The target is an addiction module antidote protein of the HigA family, from Verrucomicrobiota: MSQSQTLPAVQHPGSLLKEGIDAYGITQYRLGKDLHIAHSTVTGICKGRQSITVPIALKLGKYLNTSAEYWINLQRRHDLETQRDRIASELDAIEPAQMLGCAEDTAAYHRKL

The starting design is a 72-residue minibinder: MEEYYRLARRFLRQVARENGFEVPIEEVLEAERERLERMVRGFEEQAPETEAMKEAFARFFAKVVIGELQSQ

The predicted pose of the binder on its target:
Amino acid sequence: MSQSQTLPAVQHPGSLLKEGIDAYGITQYRLGKDLHIAHSTVTGICKGRQSITVPIALKLGKYLNTSAEYWINLQRRHDLETQRDRIASELDAIEPAQMLGCAEDTAAYHRKL
Amino acid sequence: MEEYYRLARRFLRQVARENGFEVPIEEVLEAERERLERMVRGFEEQAPETEAMKEAFARFFAKVVIGELQSQ
């Protein structure tokens, strides 16, 4: 049957980075040279294999006239969605914290006529 | 610069709509005027401009602006 691989390509920070440098007419090689980032790191980010770290987000913000937070938030959002999927069963097993001795539970425990 | 303001207005409206995010476009564009002008200056220094490149640039600008507003 059809694959259920609906890629969230619009949400990966690397695709936005590619869009940004393409918009400026800047190659990935030039990006790495100008920002002093290894070429393999730039390609890894653009292919979605590596994360945008805070130092890189700071450099990208300066270079592309964005906030550093723009890139940090894109990466954070992607990481949350990825991890939410990866550990879904583990999350389902976690119960919210209970208020110890919920007053209503204690009071109702032996309320009989 | 007028061309870039026209394109920025267009793509701000488009990107906001695509994200289901209502923004007062003219107020946002005015608030972002200085950034747009700075980005245009840098863009024009990097490469010859085709119409397609101007549109890609304006779309990137709009995505950044809308994305930052949605994160506030």
């Amino acid at each position: 049957m059809s694959q259920s691989q609906t890629l969230p390509a619009v949400q990966h920070p690397g695709s936005l980075l590619k869009e940004g440098i393409d918009a400026y007419g800047i190659t990935q090689y030039r990006l790495g040279k100008d920002l002093h980032i290894a070429h393999s790191t730039v390609t890894g980010i653009c292919k979605g294999r590596q994360s945008i770290t805070v130092p890189i987000a700071l450099k990208l913000g300066k270079y592309l006239n964005t906030s550093a937070e723009y890139w940090i938030n894109l990466q954070r959002r992607h990481d949350l969605e990825t991890q939410r999927d990866r550990i879904a069963s583990e999350l389902d097993a976690i119960e919210p914290a209970q208020m110890l001795g919920c007053a209503e539970d204690t009071a109702a425990y032996h309320r009989k006529l | 610069m007028e061309e870039y303001y026209r394109l920025a207005r267009r793509f701000l409206r488009q990107v906001a709509r695509e994200n289901g995010f209502e923004v007062p476009i003219e107020e946002v564009l005015e608030a972002e005027r200085e950034r747009l002008e700075r980005m245009v200056r840098g863009f024009e220094e990097q490469a010859p401009e085709t119409e397609a490149m101007k549109e890609a640039f304006a779309r990137f600008f709009a995505k950044v602006v809308i994305g930052e507003l949605q994160s506030q």

The binder meets the target with its second and third helices. One side of the site is a helical stretch bearing target Glu19, Gly20, Ala23 and Tyr24, with Ile26 and Arg30 nearby. The other runs from target Leu64 through a polar loop of Asn65, Thr66 and Ser67 to Tyr70, Trp71 and Asn73.

All structures here are models, and all binding effects are computed estimates that no experiment has tested. Each candidate is made from the baseline, the best design so far, and compared with it. Mutations always refer to the binder.

## Candidate 1: R38A/A56E/S71T

Binder Arg38, on helix 2, hydrogen-bonds to target Asn65, while Ala56 and Ser71, on helix 3, rest against target Ala23 and Asn73. Replacing all three is predicted to impair binding.

Thr71 adds a hydrogen bond to Asn73 and Glu56 stays against Ala23, but Ala38 hardly reaches Asn65, and binder Lys63 fits less closely against target Glu19. These losses may outweigh the new bond.

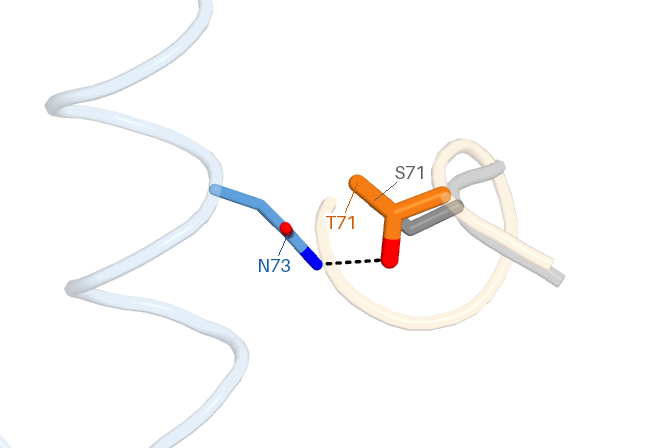
S71T beside target Asn73, with the old side chain in gray, the new one in orange and the target in blue. Dashes in these pictures mark polar contacts in a single prediction; the description keeps to bonds found in a majority of the models.

## Candidate 2: R59Q/E68Y

On helix 3, Arg59 forms a salt bridge with target Glu19. Binder Glu68 hydrogen-bonds to the backbone and side chain of target Ser67 and leans on Tyr70. The two mutations are expected to reduce affinity sharply.

The model finds no reliable bound arrangement. Removing polar anchors on both sides of the site is a plausible cause.

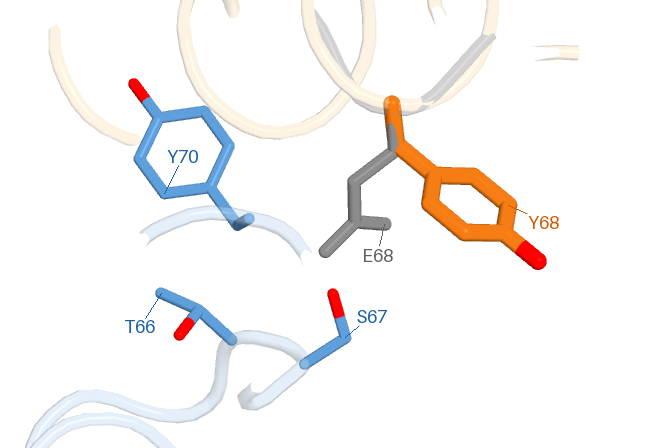
E68Y, laid onto the baseline's pose, near target Thr66, Ser67 and Tyr70.

## Candidate 3: F60Y

This mutation adds a hydroxyl to Phe60 of helix 3, whose ring sits among target Gly20, Ala23, Leu64 and Trp71. It is predicted to diminish binding.

Tyr60 touches target Gly20, Ala23 and Tyr24 and hydrogen-bonds to the Leu64 backbone, but loses Trp71. Burying a hydroxyl means stripping away its water, a cost that the new bond may not repay.

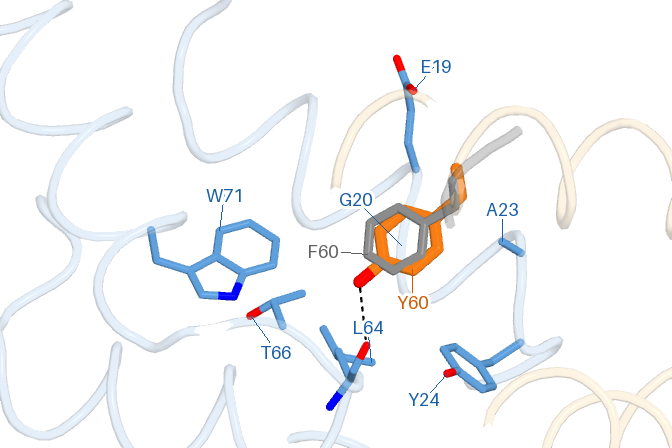
F60Y among target Gly20, Ala23, Tyr24, Leu64 and Trp71.

## Candidate 4: R35Q/K63A/E68F

Binder Arg35 hydrogen-bonds to the backbone of target Asn65, Lys63 pairs with target Glu19, and Glu68 holds target Ser67 and Tyr70. Together, the substitutions are predicted to impair binding severely.

No dependable complex emerges. Alanine cannot form a salt bridge and phenylalanine cannot replace glutamate's hydrogen bonds, so lost polar pairing is again a likely explanation.

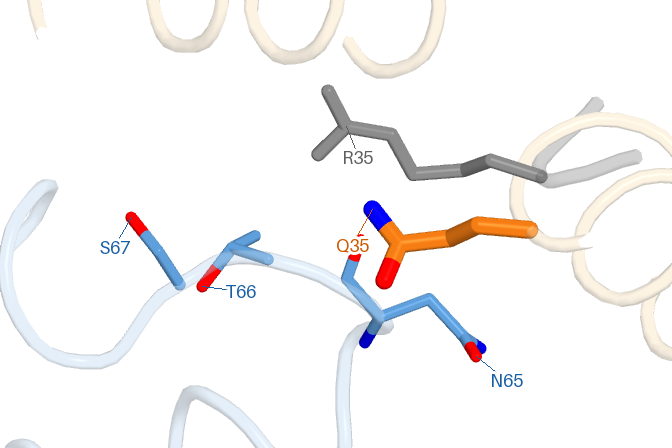
R35Q, superimposed on the baseline's pose, beside target Asn65, Thr66 and Ser67.

## Candidate 5: G42I

Gly42, on helix 2, has no side chain and no consistent contact with the target. Isoleucine here is predicted to improve binding.

Ile42 lies against target Tyr24. Other binder residues gain contact too: Arg35 with target Asn65, Met39 with Tyr24, and Met53 with Ala23. The side chain probably fills a gap beside the tyrosine ring, and replacing a flexible glycine may also steady the helix. G42I joins the baseline.

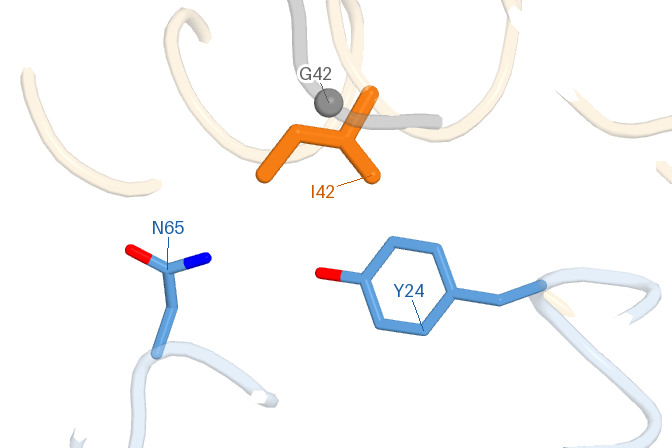
G42I next to target Tyr24 and Asn65.

## Candidate 6: R35L/M39I/V64F

Binder Arg35 and Met39 both meet target Asn65, and Met39 also touches Tyr24. Val64, on helix 3, sits against target Thr66 and Tyr70. This combination is expected to reduce affinity.

Phe64 spreads across target Thr66, Ser67 and Tyr70, but Leu35 and Ile39 disengage and the binder shifts. Its Arg38 loses Asn65, and its Ile42 and Phe43 leave Tyr24. The bulky ring, the weakened hold on the loop, or both could drive this movement.

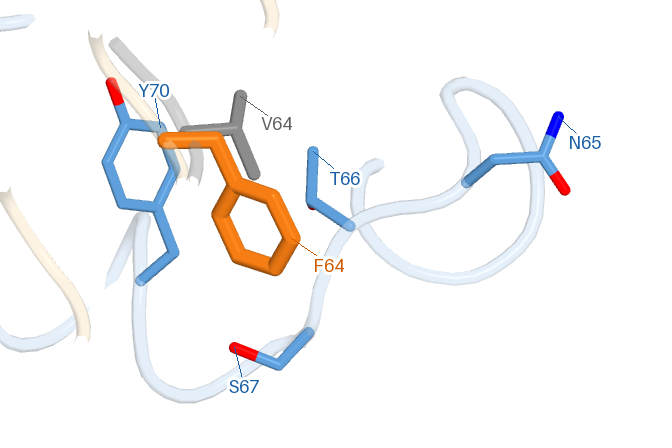
V64F beside target Thr66, Ser67 and Tyr70.

## Candidate 7: F60I

In the current baseline, the steady partner of binder Phe60 is target Gly20. A switch to isoleucine is predicted to diminish binding greatly.

The binder can no longer be placed with confidence. Since isoleucine is also nonpolar, shape probably matters: glycine leaves a shallow hollow on a helix, which a flat ring may fill better than a short, branched chain.

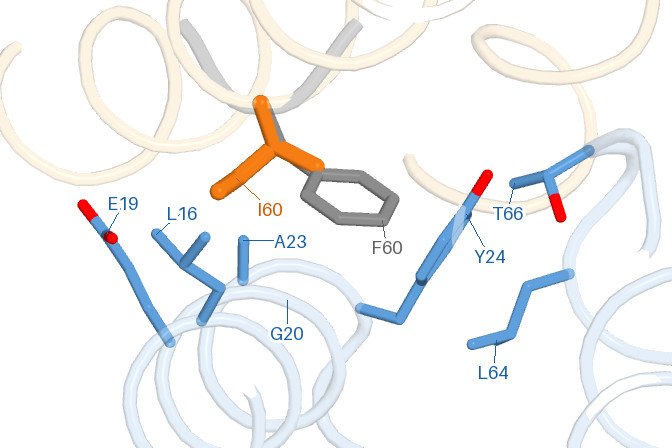
F60I with target Leu16, Gly20, Ala23 and Tyr24.

## Candidate 8: M39Y/F57Q/K63E

Binder Met39 touches target Tyr24 and Asn65, Phe57 on helix 3 also meets Tyr24, and Lys63 forms its salt bridge with target Glu19. Changing the three is predicted to impair binding strongly.

Tyr39 hydrogen-bonds to the target backbone at Leu64 and Asn65, and Gln57 does so at Ala23. However, both lose Tyr24, binder Arg35 and Gln46 lose their hydrogen bonds, and Glu63 puts a negative charge near Glu19. Repulsion and lost nonpolar contact likely outweigh the added bonds.

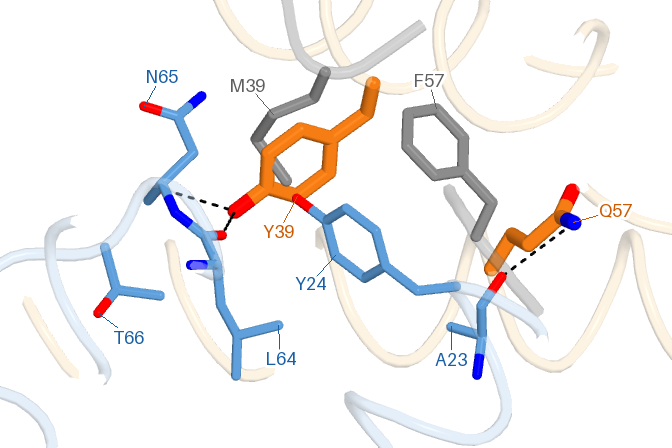
M39Y and F57Q near target Ala23, Tyr24, Leu64 and Asn65.

## Candidate 9: V64I

Binder Val64, against target Thr66 and Tyr70, grows by one methylene group. The change is expected to reduce affinity.

Ile64 keeps both partners, while binder Phe60 gains target Ala23 and Met39 loses target Tyr24. The contacts offer no clear explanation, though space at position 64 may be limited.

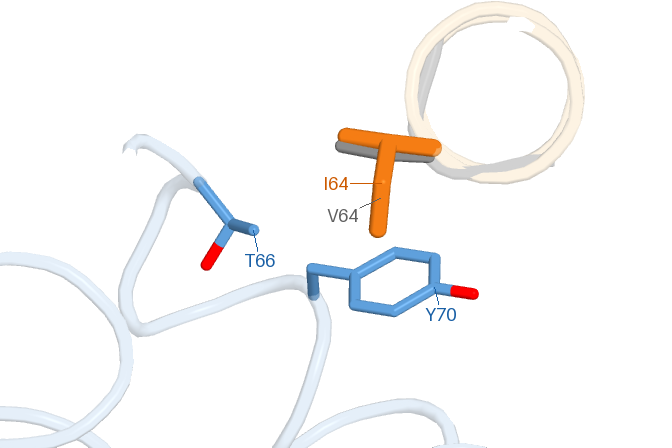
V64I beside target Thr66 and Tyr70.

## Candidate 10: M39A/F57V

Both mutations shorten binder side chains that touch target Tyr24, with Met39 also reaching target Asn65. They are predicted to diminish binding markedly.

Ala39 still meets Tyr24, but Val57 leaves it and only grazes target Ala23. Binder Gln46 also loses its hydrogen bond to target Arg30. The smaller residues probably leave the interface underfilled, although their separate effects are unknown.

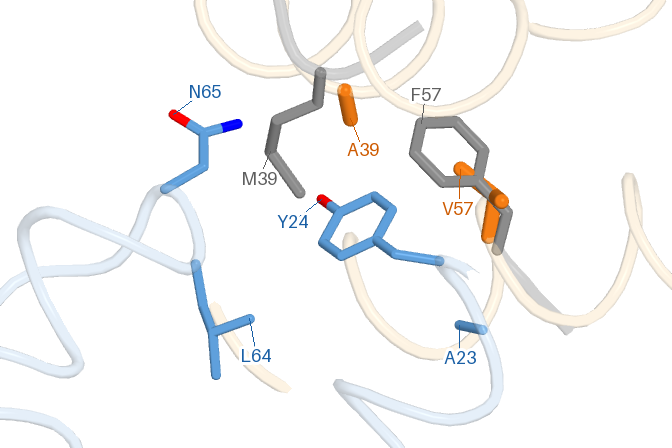
M39A and F57V with target Ala23, Tyr24 and Asn65.

## Candidate 11: F43R/F57Y/F60W

Three binder phenylalanines change: Phe43 and Phe57, which meet target Tyr24 from helices 2 and 3, and Phe60, which covers target Gly20. The set is expected to reduce affinity substantially.

Trp60 reaches widely, from target Glu19 to Trp71, and Tyr57 keeps Tyr24. Arg43 leaves that ring and hydrogen-bonds to the backbone of target Ala23. Added charge and bulk may disrupt a closely fitted nonpolar cluster.

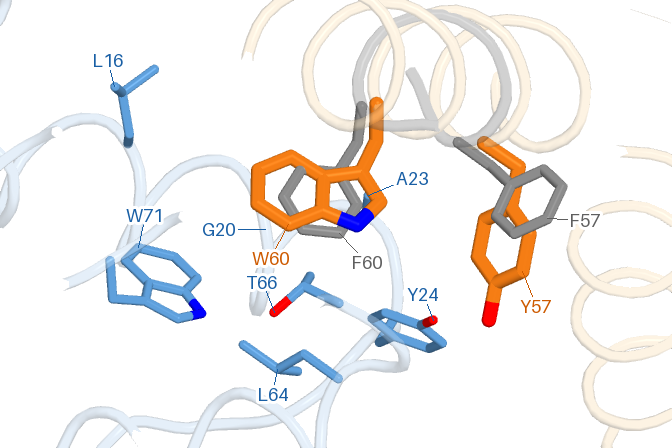
F60W and F57Y among target Gly20, Ala23, Tyr24 and Trp71.

## Candidate 12: F21Y/E45A/Q46L

Binder Phe21, in a loop, and Glu45, on helix 2, have no lasting target contact, whereas Gln46 hydrogen-bonds to target Arg30. These mutations are predicted to boost binding.

Leu46 trades that bond for nonpolar contact with target Ile26, and target Tyr24 gains binder Phe60 while losing Met39. Covering Ile26 may be worth more than a hydrogen bond for which water competes. Tyr21 and Ala45 remain off the interface but could contribute, for example through alanine's preference for helices. All three are carried forward.

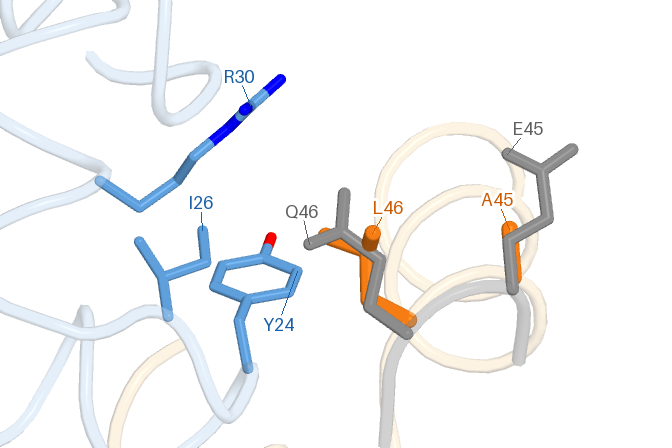
Q46L and E45A with target Tyr24, Ile26 and Arg30.

## Candidate 13: I42L/E44R

On helix 2, Ile42 rests against target Tyr24, while Glu44 has no regular target partner. The pair of mutations is expected to enhance affinity.

Leu42 keeps Tyr24, Arg44 stays off the interface, and binder Met53 slips away from target Ala23, so the contacts do not explain the gain. Leucine may suit the helix better, or arginine may improve the binder's charge balance. Both enter the baseline.

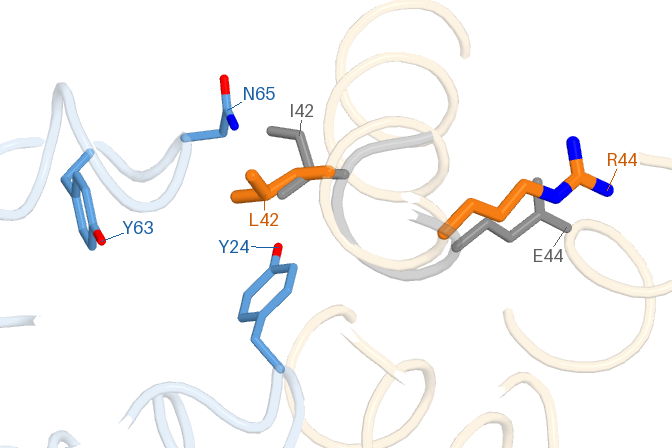
I42L and E44R with target Tyr24, Tyr63 and Asn65.

## Candidate 14: F43I

Binder Phe43 is one of the rings around target Tyr24. Substituting isoleucine is predicted to impair binding severely.

Ile43 still touches Tyr24, but binder Phe57 and Phe60 both lose it. This suggests that Phe43 also holds its neighbors in position, so that one mutation can loosen the whole cluster.

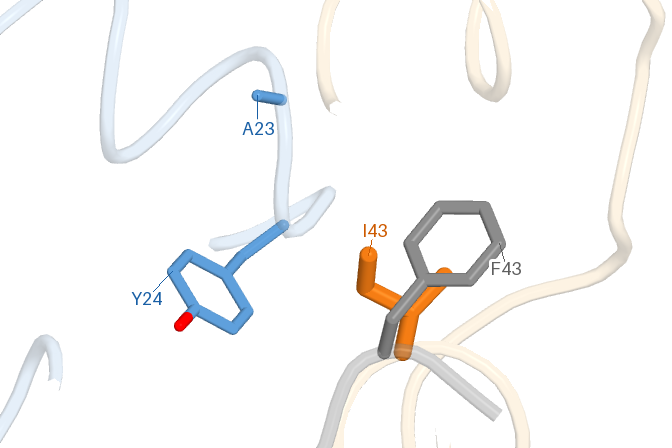
F43I beside target Ala23 and Tyr24.

## Candidate 15: M53V/R59P/K63R

On helix 3, Met53 now only skims target residues Asp22 to Gly25. Binder Arg59 is at the fringe of target Glu19, with which Lys63 keeps its salt bridge. This trio is predicted to diminish binding sharply.

Modeling yields no trustworthy placement. Proline is a reasonable suspect, since it lacks the backbone hydrogen that a helix needs, but the other mutations may share responsibility.

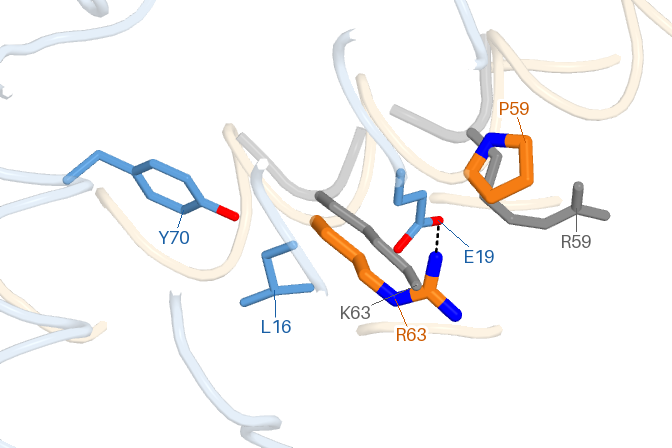
K63R and R59P near target Leu16, Glu19 and Tyr70.

## Candidate 16: F60Y/E68Y

Binder Phe60 now contacts target Gly20, Tyr24 and Trp71, and Glu68 retains target Ser67 and Tyr70. Tyrosine at both positions is expected to reduce affinity greatly.

Tyr60 gains target Leu16 and Ala23 but again loses Trp71. Tyr68 gives up the Ser67 hydrogen bonds and merely brushes target Tyr70 and Asn73. A large ring seems a poor substitute for a carboxylate at this loop.

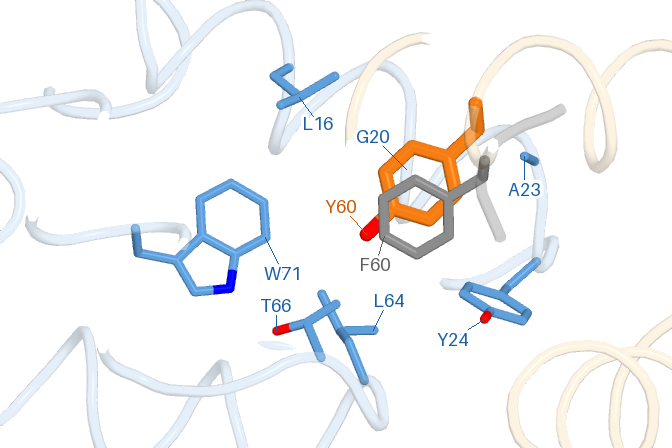
F60Y among target Leu16, Gly20, Ala23, Tyr24 and Trp71.

## Candidate 17: L42F/F43Y/F57I

Binder Leu42, Phe43 and Phe57 all border target Tyr24. Reshaping this group is predicted to impair binding considerably.

All the replacements keep Tyr24, binder Met39 regains it, and Phe42 also reaches target Ile26 and Tyr63. These contacts do not account for the decline, which might reflect crowding or a buried hydroxyl.

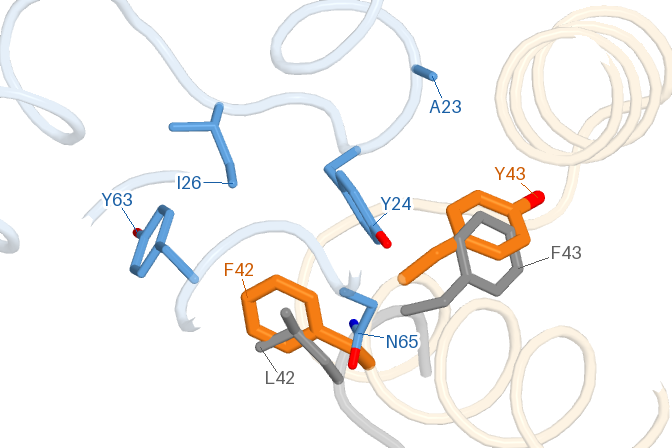
L42F and F43Y near target Tyr24, Ile26 and Tyr63.

## Candidate 18: F60T/K63R/V64S

Along helix 3, Phe60 meets target Gly20, Tyr24 and Trp71, Lys63 pairs with target Glu19, and Val64 touches target Thr66 and Tyr70. The substitutions are predicted to diminish binding drastically.

No convincing bound structure results. Arginine preserves the positive charge, but small, polar threonine and serine probably remove too much nonpolar surface.

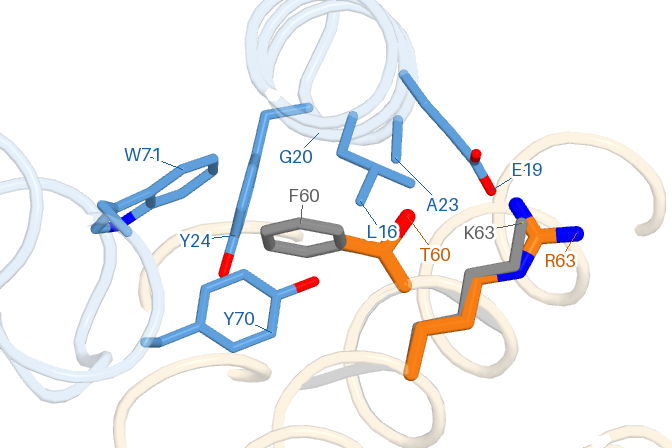
F60T and K63R, overlaid on the baseline's pose, near target Glu19, Gly20, Tyr24 and Trp71.

## The final design

Candidate 13 is the best overall. It carries F21Y/G42L/E44R/E45A/Q46L, has a confidently modeled interface, and is predicted to bind far better than the starting design.

Its sequence is: MEEYYRLARRFLRQVARENGYEVPIEEVLEAERERLERMVRLFRALAPETEAMKEAFARFFAKVVIGELQSQ

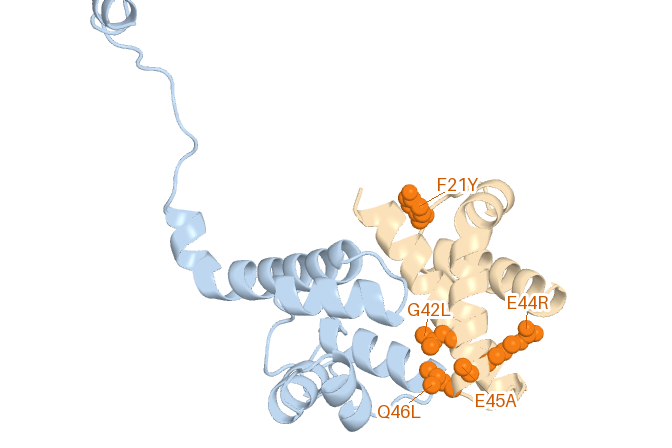
The final complex, with the target in pale blue, the binder in pale orange and the side chains that differ from the start as orange spheres.

## What this target wants from a binder

The predictions favor a nonpolar cluster around target Tyr24, built from binder Phe43, Phe57 and Phe60 and extended along helix 2. Position 42 benefits from an aliphatic side chain, and the best design pairs leucine there with Leu46, which reaches target Ile26. Single mutations support phenylalanine at 43 and 60 and a compact valine at 64, while the case for Phe57 rests on combined changes.

Around this core, the favored designs keep binder Lys63 paired with target Glu19, Glu68 bonded to target Ser67, and Arg35, Arg38 and Met39 against target Asn65, although none of these positions is changed alone.

The predictions argue against shrinking the central rings or making them polar, enlarging Val64, placing negative charge beside target Glu19, and putting proline in helix 3. They favor a close fit that preserves the core and its polar anchors over extra contacts gained at their expense.